Biochemist: The target is a TNase-like domain-containing protein from Bacteroidota: MMLRLLFIIFLNLSWIPATVSSYPDQLSGKVIGIVDGDTIDILYEGKALRIRLEHIDCPEIRKQQPYGTAAKKFSADLCFGKIVRILHKNELDRNKRLIGEVIVPGGRSLNKELVKAGLAWHFTRYSKSEVYSSLEKAARKAGVGLWKEPHPVAPWNWRKPALK

The starting binder is a nanobody, numbered sequentially along its chain: EVQLVESGGGLVQPGGSLRLSCAASGGTSMYKSMGWFRQAPGKEREFVAAIHWVYGMTAYADSVKGRFTISADNSKNTAYLQMNSLKPEDTAVYYCAKIDSNGWDDWGQGTLVTVSS

Backbone model:
């Protein structure tokens, strides 16, 4: 009479997808492209792998948001042509970019350095990190980068269409 | 809108040199990266080299590092790939590309490089 419970348990466990992790935990690669401040390409297995920087949102380049070009320049200066390590949880965004934290040679986080320089916002819709919240508050208090602007506009608001 | 035109391919002996050119037209942004990829017969396309136009920063595949040099002339909107100490395994069609928000999506027609005795 106890065989039925064992049968159900084993069947449910065997259907967990084996492809949950697409990339190894120890992921590194040479930076071969900078799309914008919060999006880079690394060389992985002979191909470009697109990384979306976790926790942050940089000003929009395509909509000509102030500091978008400065954020892109900052990211290029820190990581282009260098081998970086990617801290990730095998999560893709809706554009199929790998979400991660980019660690440059010497151990600095590109994600954190962008926020510290006033070149990115803590992306609070998708991140509850107290570390990134504190880094943004410090950048605001110091008046660095985009925090020099009298009325800074978050990139997610800058992307919204004009009012009707 | 952006057109990429490769040139400079040909037949060369092992140990020889070639210089590839990639001319861009249609208003290339000063902050775009340009790159070279190659595809040997029966193989997947692979990365060769990339350059950031504004800062001259470069990146290379390990297989070509020390032998190939990428450069750019911003006044001519042209990227170059100087290929020295060529080996038979460098035989491929070489494609120029630029990066955008969707990836490396704008490609030239390719130029054939053959390294053979």
């Amino acid at each position: 009479m106890m065989l039925r419970l064992l049968f159900i348990i084993f069947l449910n466990l065997s259907w967990i997808p084996a492809t949950v992790s697409s990339y190894p935990d120890q992921l590194s690669g040479k930076v071969i492209g900078i799309v914008d401040g919060d999006t880079i390409d690394i060389l992985y297995e002979g191909k470009a792998l697109r990384i979306r920087l976790e926790h942050i949102d940089c000003p929009e380049i395509r909509k000509q948001q102030p500091y978008g070009t400065a954020a892109k320049k900052f990211s290029a200066d820190l990581c282009f042509g260098k081998i970086v390590r990617i801290l990730h949880k095998n999560e893709l965004d809706r554009n199929k970019r790998l979400i991660g934290e980019v660690i440059v040679p010497g151990g600095r986080s590109l994600n954190k350095e962008l926020v510290k320089a006033g070149l990115a916002w803590h992306f609070t819709r998708y991140s509850k990190s107290e570390v990134y919240s504190s880094l943004e508050k410090a950048a605001r208090k110091a008046g660095v980068g985009l925090w020099k602007e009298p009325h800074p506009v978050a990139p997610w608001n800058w992307r919204k269409p004009a009012l009707k | 809108e952006v057109q990429l035109v490769e040139s400079g391919g040909g037949l060369v002996q092992p140990g020889g040199s070639l210089r590839l050119s990639c001319a861009a037209s249609g208003g290339t942004s000063m902050y775009k990266s340009m790159g070279w990829f190659r595809q040997a017969p029966g193989k997947e396309r692979e990365f060769v080299a990339a350059i950031h136009w504004v800062y001259g920063m470069t990146a290379y595949a390990d297989s070509v590092k020390g032998r190939f040099t990428i450069s750019a002339d911003n006044s001519k909107n042209t990227a170059y790939l100087q290929m020295n100490s060529l080996k038979p395994e460098d035989t491929a069609v070489y494609y120029c590309a630029k990066i955008d928000s969707n990836g490396w999506d704008d490609w030239g027609q390719g130029t054939l490089v053959t390294v053979s005795s």

Structural biologist: Every structure and binding outcome here is a computed prediction, not a measurement.

Biochemist: Suppose the nanobody carries G103N. Does it become a poorer binder?

Structural biologist: Yes, it is predicted to be poorer. Gly103 in CDR3 grazes the target's Arg50, while asparagine finds no steady partner. Nearby, the binder's Ser101 and Trp104 lose hydrogen bonds to target Arg62 and Asp41, respectively, and its Ile99 leaves target Gly33. Glycine may permit a loop shape that supports those neighbours. The starting design remains the running best.

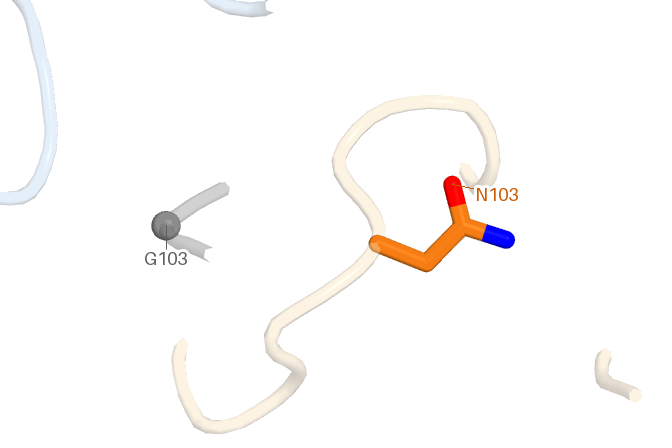
G103N, with the old binder laid onto the new pose, the old side chain gray and the new one orange; target residues, otherwise blue, are too distant to be drawn. Throughout, dashed lines are the polar contacts of just the one model drawn; the discussion ignores those that don't recur across predictions.

Biochemist: In short, what is the expected effect of G103R?

Structural biologist: It is expected to diminish binding. Where glycine brushes target Arg50, arginine would bring a like charge, but the mutant cannot be placed reliably, so repulsion is a guess. A need for glycine's small size or flexibility would account for both replacements.

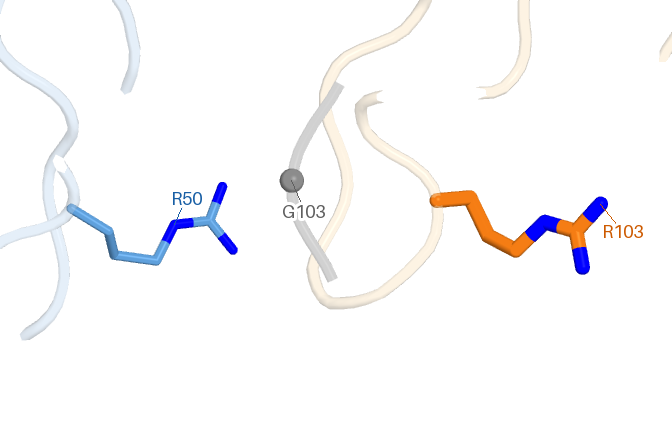
G103R laid onto the earlier design's pose, with target Arg50.

Biochemist: Does combining A50R, I51G, A59P and N102F do anything to binding?

Structural biologist: Yes, it greatly weakens predicted binding. In the running best, Ala59 of CDR2 rests against target Ile32 and Phe80. The binder's Ala50 and Ile51 skim that hydrophobic patch, and its Asn102 skims target Arg50. The mutant has no dependable pose. A charge or proline at the patch could be disruptive, but no single edit can be blamed.

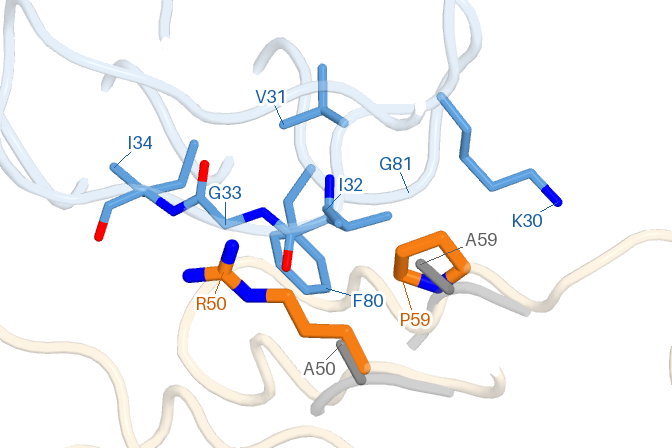
A59P and A50R laid onto the earlier design's pose, with target residues including Lys30, Ile32 and Phe80.

Biochemist: Is A50Y affinity-enhancing, affinity-reducing or affinity-neutral?

Structural biologist: Strongly affinity-reducing, by prediction. The binder's Ala50 makes only light contact with target Ile32 and Phe80, yet tyrosine leaves no convincing complex. I infer that the gap accommodates a methyl group but not a ring.

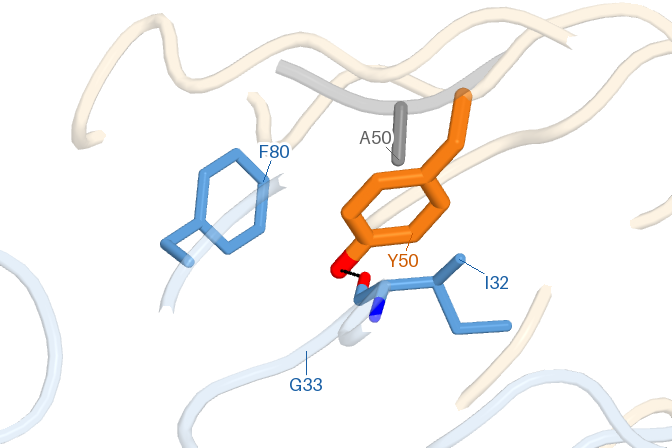
A50Y with target Ile32, Gly33 and Phe80.

Biochemist: Suppose D100S is present. Is the binder poorer?

Structural biologist: No, it is predicted to be better. Both residues at this CDR3 position make a backbone hydrogen bond with target Arg50, and the binder's framework Glu44 now also presses against target Lys47. The unchanged local contact does not explain the gain. This mutant becomes the running best.

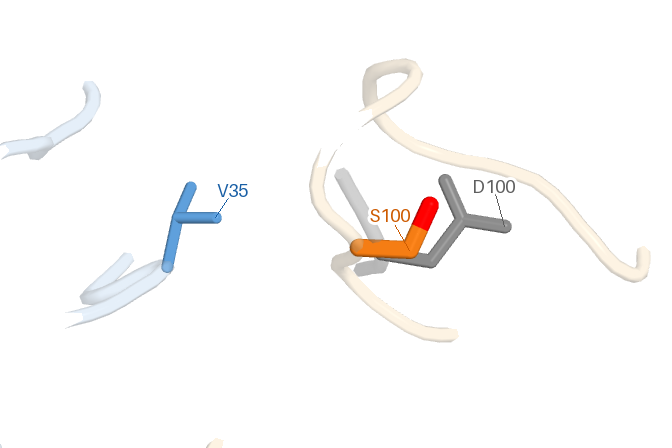
D100S with target Val35.

Biochemist: Briefly, what should I expect from K32F, H52N, M57K and S101G together?

Structural biologist: They are expected to diminish binding. Binder position 32 loses its faint contact with target Lys72. Binder positions 52 and 57 stay against target Phe80, with Lys57 trading contact at target Ala76 for a hydrogen bond to the backbone of target Asp77. In CDR3, the backbone hydrogen bonds to target Arg50 from positions 100 and 101 disappear, and Asn102 takes over. That rearrangement may be costly, but the edits cannot be separated here.

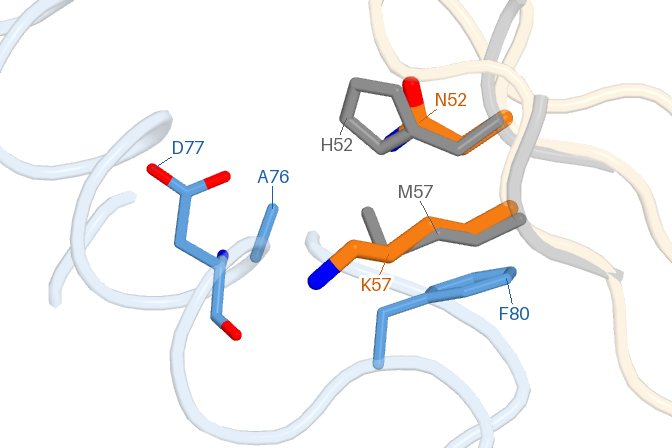
M57K and H52N with target Ala76, Asp77 and Phe80.

Biochemist: Does S100G affect binding at all?

Structural biologist: Yes, it weakens it in the prediction. The binder's Ser100 makes a backbone hydrogen bond with target Arg50, whereas glycine only grazes that residue and target Val35. Glycine's extra freedom may let the backbone drift, so serine stays.

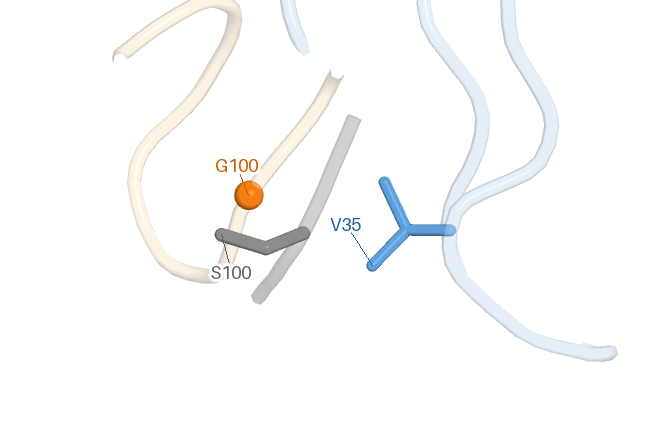
S100G with target Val35.

Biochemist: How do you categorise I99R: enhancing, reducing or neutral?

Structural biologist: It sharply reduces predicted affinity. Ile99 in CDR3 lies across the target's Gly33, Val35 and Asp41, and with arginine no reliable pose emerges. Although that aspartate offers an opposite charge, the strand surface seems to need close nonpolar packing.

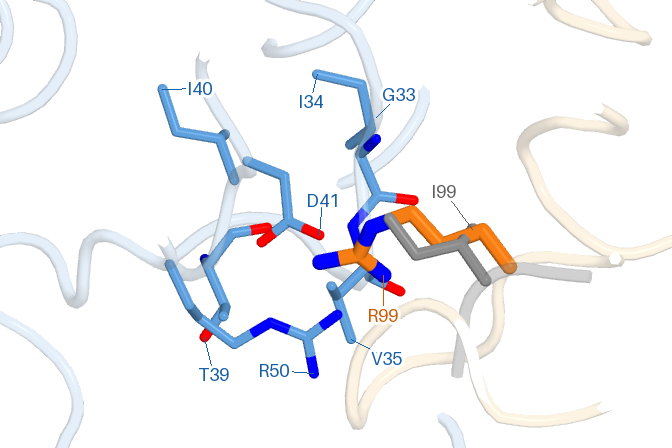
I99R laid onto the earlier design's pose, with target residues including Gly33, Val35, Asp41 and Arg50.

Biochemist: Suppose A50Y is added now, alongside D100S. Is that a poorer binder?

Structural biologist: Yes, far poorer, as modelled. Alanine's light touch on target Ile32 and Phe80 again gives way to an uncertain placement. The serine in CDR3 apparently does nothing to make room for tyrosine.

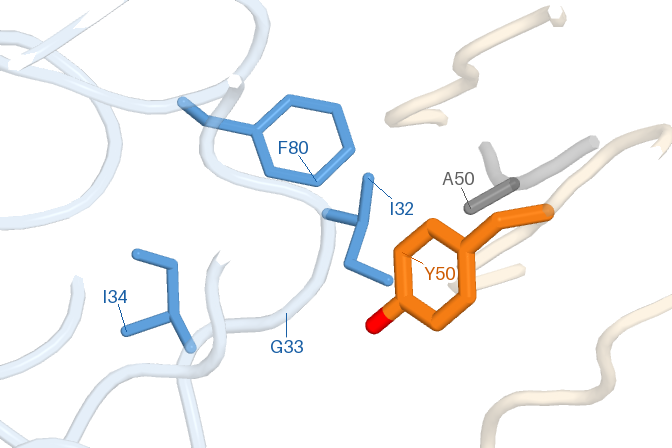
A50Y with target Ile32, Gly33, Ile34 and Phe80.

Biochemist: What is the short answer for S33N, S100R, S101W and G103W together?

Structural biologist: They are expected to diminish binding greatly. The binder's Ser33 skims target Gly33, Ile34 and Phe80, while its Ser100 and Ser101 make backbone hydrogen bonds with target Arg50, which its Gly103 brushes. With all of them enlarged, there is no trustworthy pose. Crowding is plausible, though its source is unresolved.

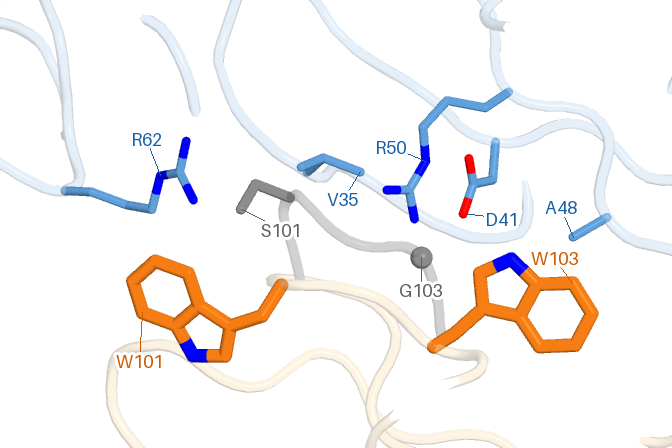
S101W and G103W with target Val35, Asp41, Ala48, Arg50 and Arg62.

Biochemist: Does M57K do anything by itself?

Structural biologist: Yes, it strengthens predicted binding. Met57 in CDR2 lies against target Ala76 and Phe80, and lysine keeps only the latter contact. Its hydrocarbon stem can cover the ring while its charged tip may benefit from nearby target Asp77, though no salt bridge appears in this model. M57K joins D100S in the running best, so the earlier losing combination contains a useful edit.

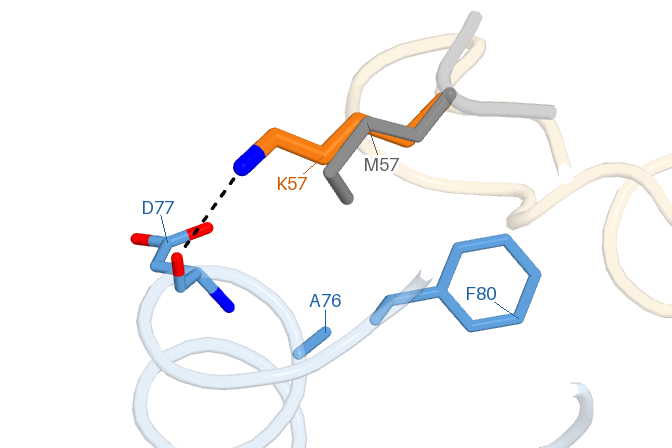
M57K with target Ala76, Asp77 and Phe80.

Biochemist: Which category fits A50F: enhancing, reducing or neutral?

Structural biologist: Strongly affinity-reducing, in the prediction. Alanine fits beside target Ile32 and Phe80, while phenylalanine gives no credible placement. Since it lacks tyrosine's hydroxyl and also fares badly, bulk is the likely problem.

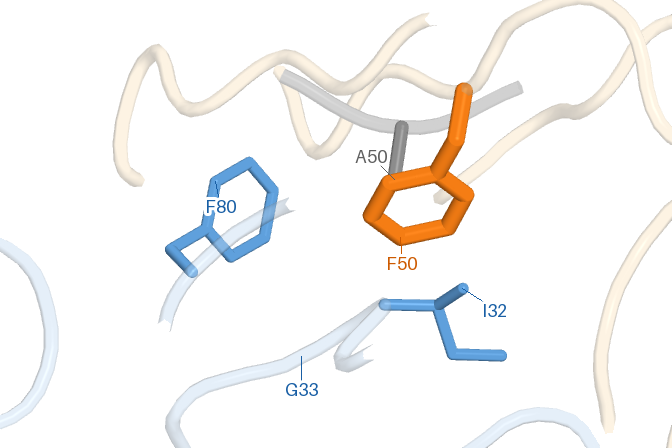
A50F with target Ile32, Gly33 and Phe80.

Biochemist: Suppose the running best carries H52I. Does it bind more poorly?

Structural biologist: No, it is predicted to bind better. His52 in CDR2 contacts target Ile34 and Phe80, and isoleucine retains just Phe80. A wholly nonpolar side chain may suit that ring better than polar histidine, even without any new contact. H52I is carried forward.

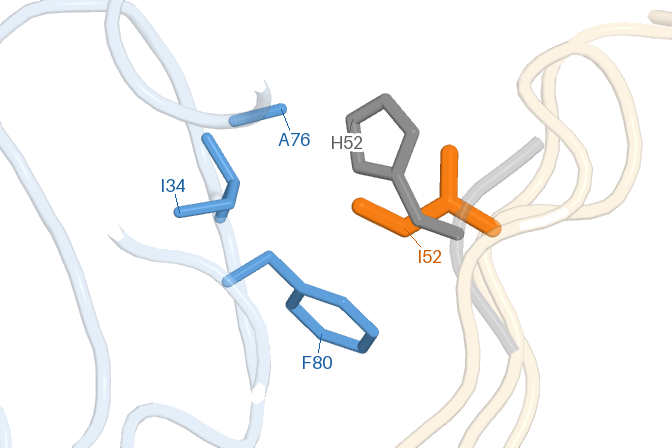
H52I with target Ile34, Ala76 and Phe80.

Biochemist: What effect is expected from W104L?

Structural biologist: It is expected to diminish binding severely. Trp104 in CDR3 hydrogen-bonds to target Asp41. Leucine, whose side chain has no donor, settles against target Ala48 instead. The binder's framework also suffers: its Glu44 loses both packing and a salt bridge with target Lys47, and its Phe47 loses a backbone hydrogen bond with target Gly46. The large indole may help seat this whole side of the nanobody.

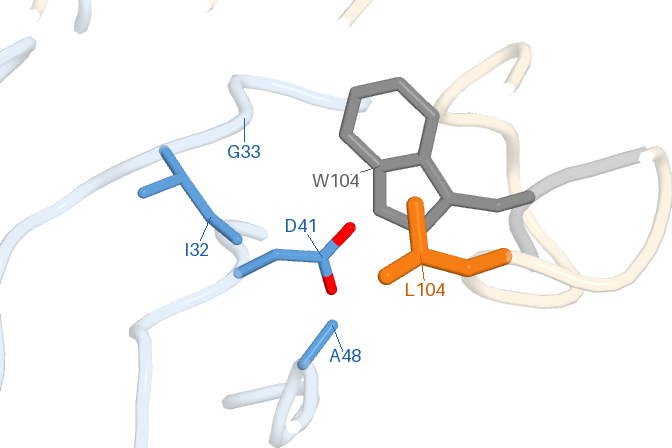
W104L with target Ile32, Gly33, Asp41 and Ala48.

Biochemist: Does N102S make any difference?

Structural biologist: Not really, it is predicted to be about neutral. Asparagine and serine both merely brush target Arg50, suggesting that neither side chain contributes much. The running best keeps Asn102.

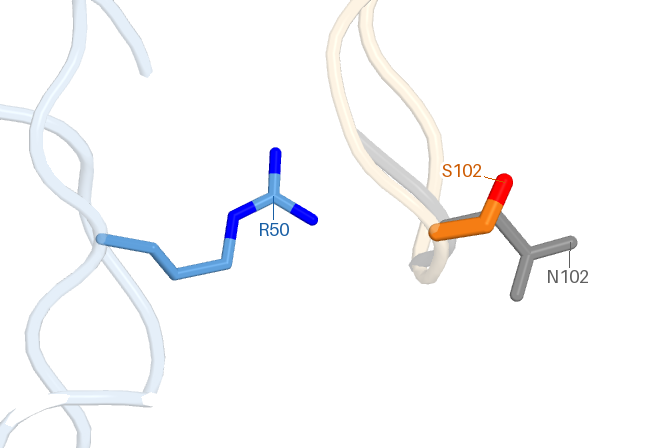
N102S with target Arg50.

Biochemist: Categorise S33R, Y55W, K57F and S100W together: enhancing, reducing or neutral?

Structural biologist: Strongly reducing for computed affinity. The binder's Ser33 grazes target Ile34, but arginine there puts a positive charge near target Lys72. The binder's Lys57, which in the current running best forms a salt bridge with target Asp77, becomes a phenylalanine that covers target Ala76, Asp77 and Phe80 without pairing charges. Binder position 55 shifts from target Lys73 and Ala76 to Thr69, Lys72 and Lys73, while binder Trp100 preserves the backbone bond to target Arg50.

Elsewhere, packing against target Lys47 and Asp41 is lost, as is the backbone bond to target Gly46. The charge changes are reasonable suspects, but neither is isolated.

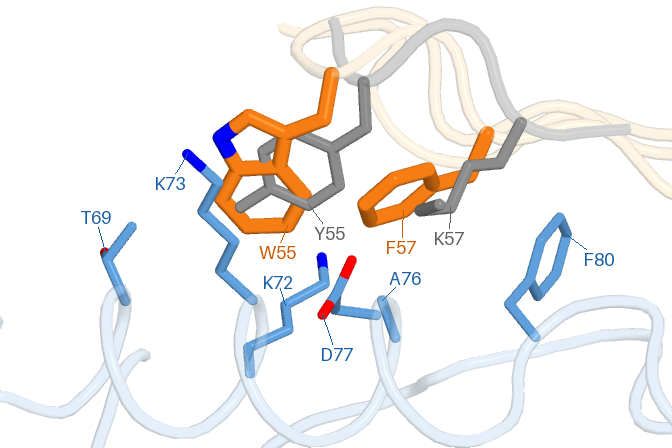
K57F and Y55W with target Thr69, Lys72, Lys73, Ala76, Asp77 and Phe80.

Biochemist: Suppose Y55W, I99F, S100G and N102D come together. Is the binder poorer?

Structural biologist: No, it is predicted to be better, and becomes the running best. The binder's Trp55 keeps tyrosine's contacts with target Lys73 and Ala76 and extends along the helix to Thr69 and Lys72. Its Phe99 keeps isoleucine's contacts and adds target Ile34. Its Gly100 gives up the backbone bond to target Arg50, which binder Asp102, like asparagine, only grazes.

The binder's Trp104 exchanges its hydrogen bond with target Asp41 for packing against target Ile32, and the framework loses its packing with target Lys47 and bond to target Gly46. Broader aromatic coverage may outweigh these losses, but no edit earns individual credit, and S100G alone is unfavorable in an earlier background.

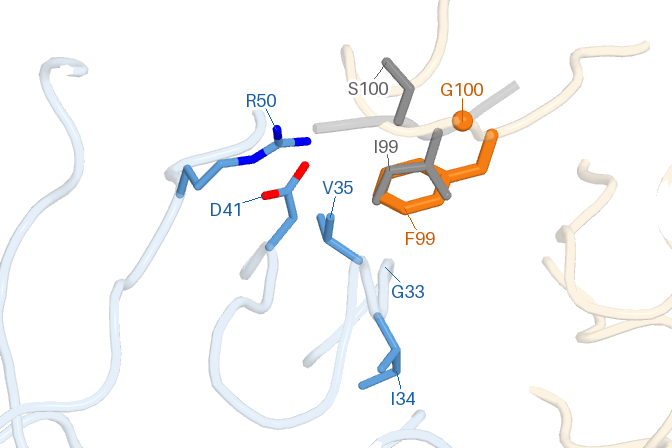
I99F and S100G with target Gly33, Ile34, Val35, Asp41 and Arg50.

Biochemist: Which design is best overall?

Structural biologist: That last mutant, which is predicted to bind far better than the start and has a confidently modelled interface. It carries H52I, Y55W, M57K, I99F, D100G and N102D: EVQLVESGGGLVQPGGSLRLSCAASGGTSMYKSMGWFRQAPGKEREFVAAIIWVWGKTAYADSVKGRFTISADNSKNTAYLQMNSLKPEDTAVYYCAKFGSDGWDDWGQGTLVTVSS

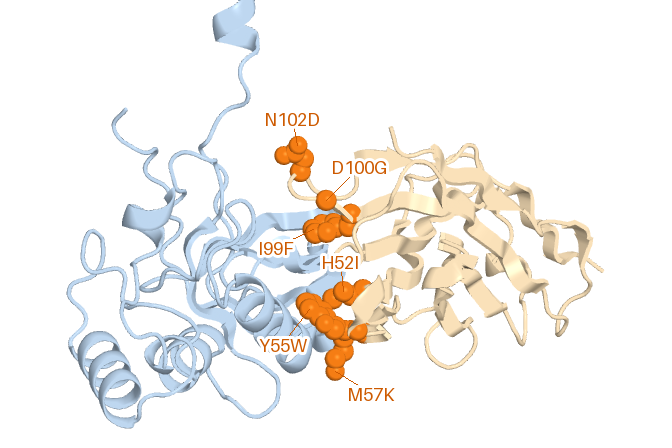
The whole final complex, with the target pale blue, the binder pale orange and side chains that differ from the start as orange spheres.

Biochemist: What does this target want from a binder?

Structural biologist: The predictions favor nonpolar cover for its strands and Phe80 loop. Binder Ile52, Ala59 and the stem of Lys57 surround target Phe80, binder Phe47 and Trp104 meet target Ile32, and isoleucine or phenylalanine at binder position 99 spans the surface around target Val35. The target's helix takes aromatics, with binder Trp55 along it and binder Tyr31 against target Thr69.

Polar contacts complete the interface. Binder Lys57 pairs with target Asp77, binder Asp62 pairs with target Lys30, and binder Tyr60 and Ser101 make backbone hydrogen bonds with target Lys30 and Arg50, respectively.

On the binder, the predictions favor keeping Ala50 small and retaining Gly103 and Trp104. Position 102 looks tolerant, and position 100 prefers serine among single edits, although glycine is accepted in the final combination. They argue against rings at 50, arginine at 99 and leucine at 104, and, more tentatively, against a positive charge facing target Lys72 or several bulky additions around target Arg50.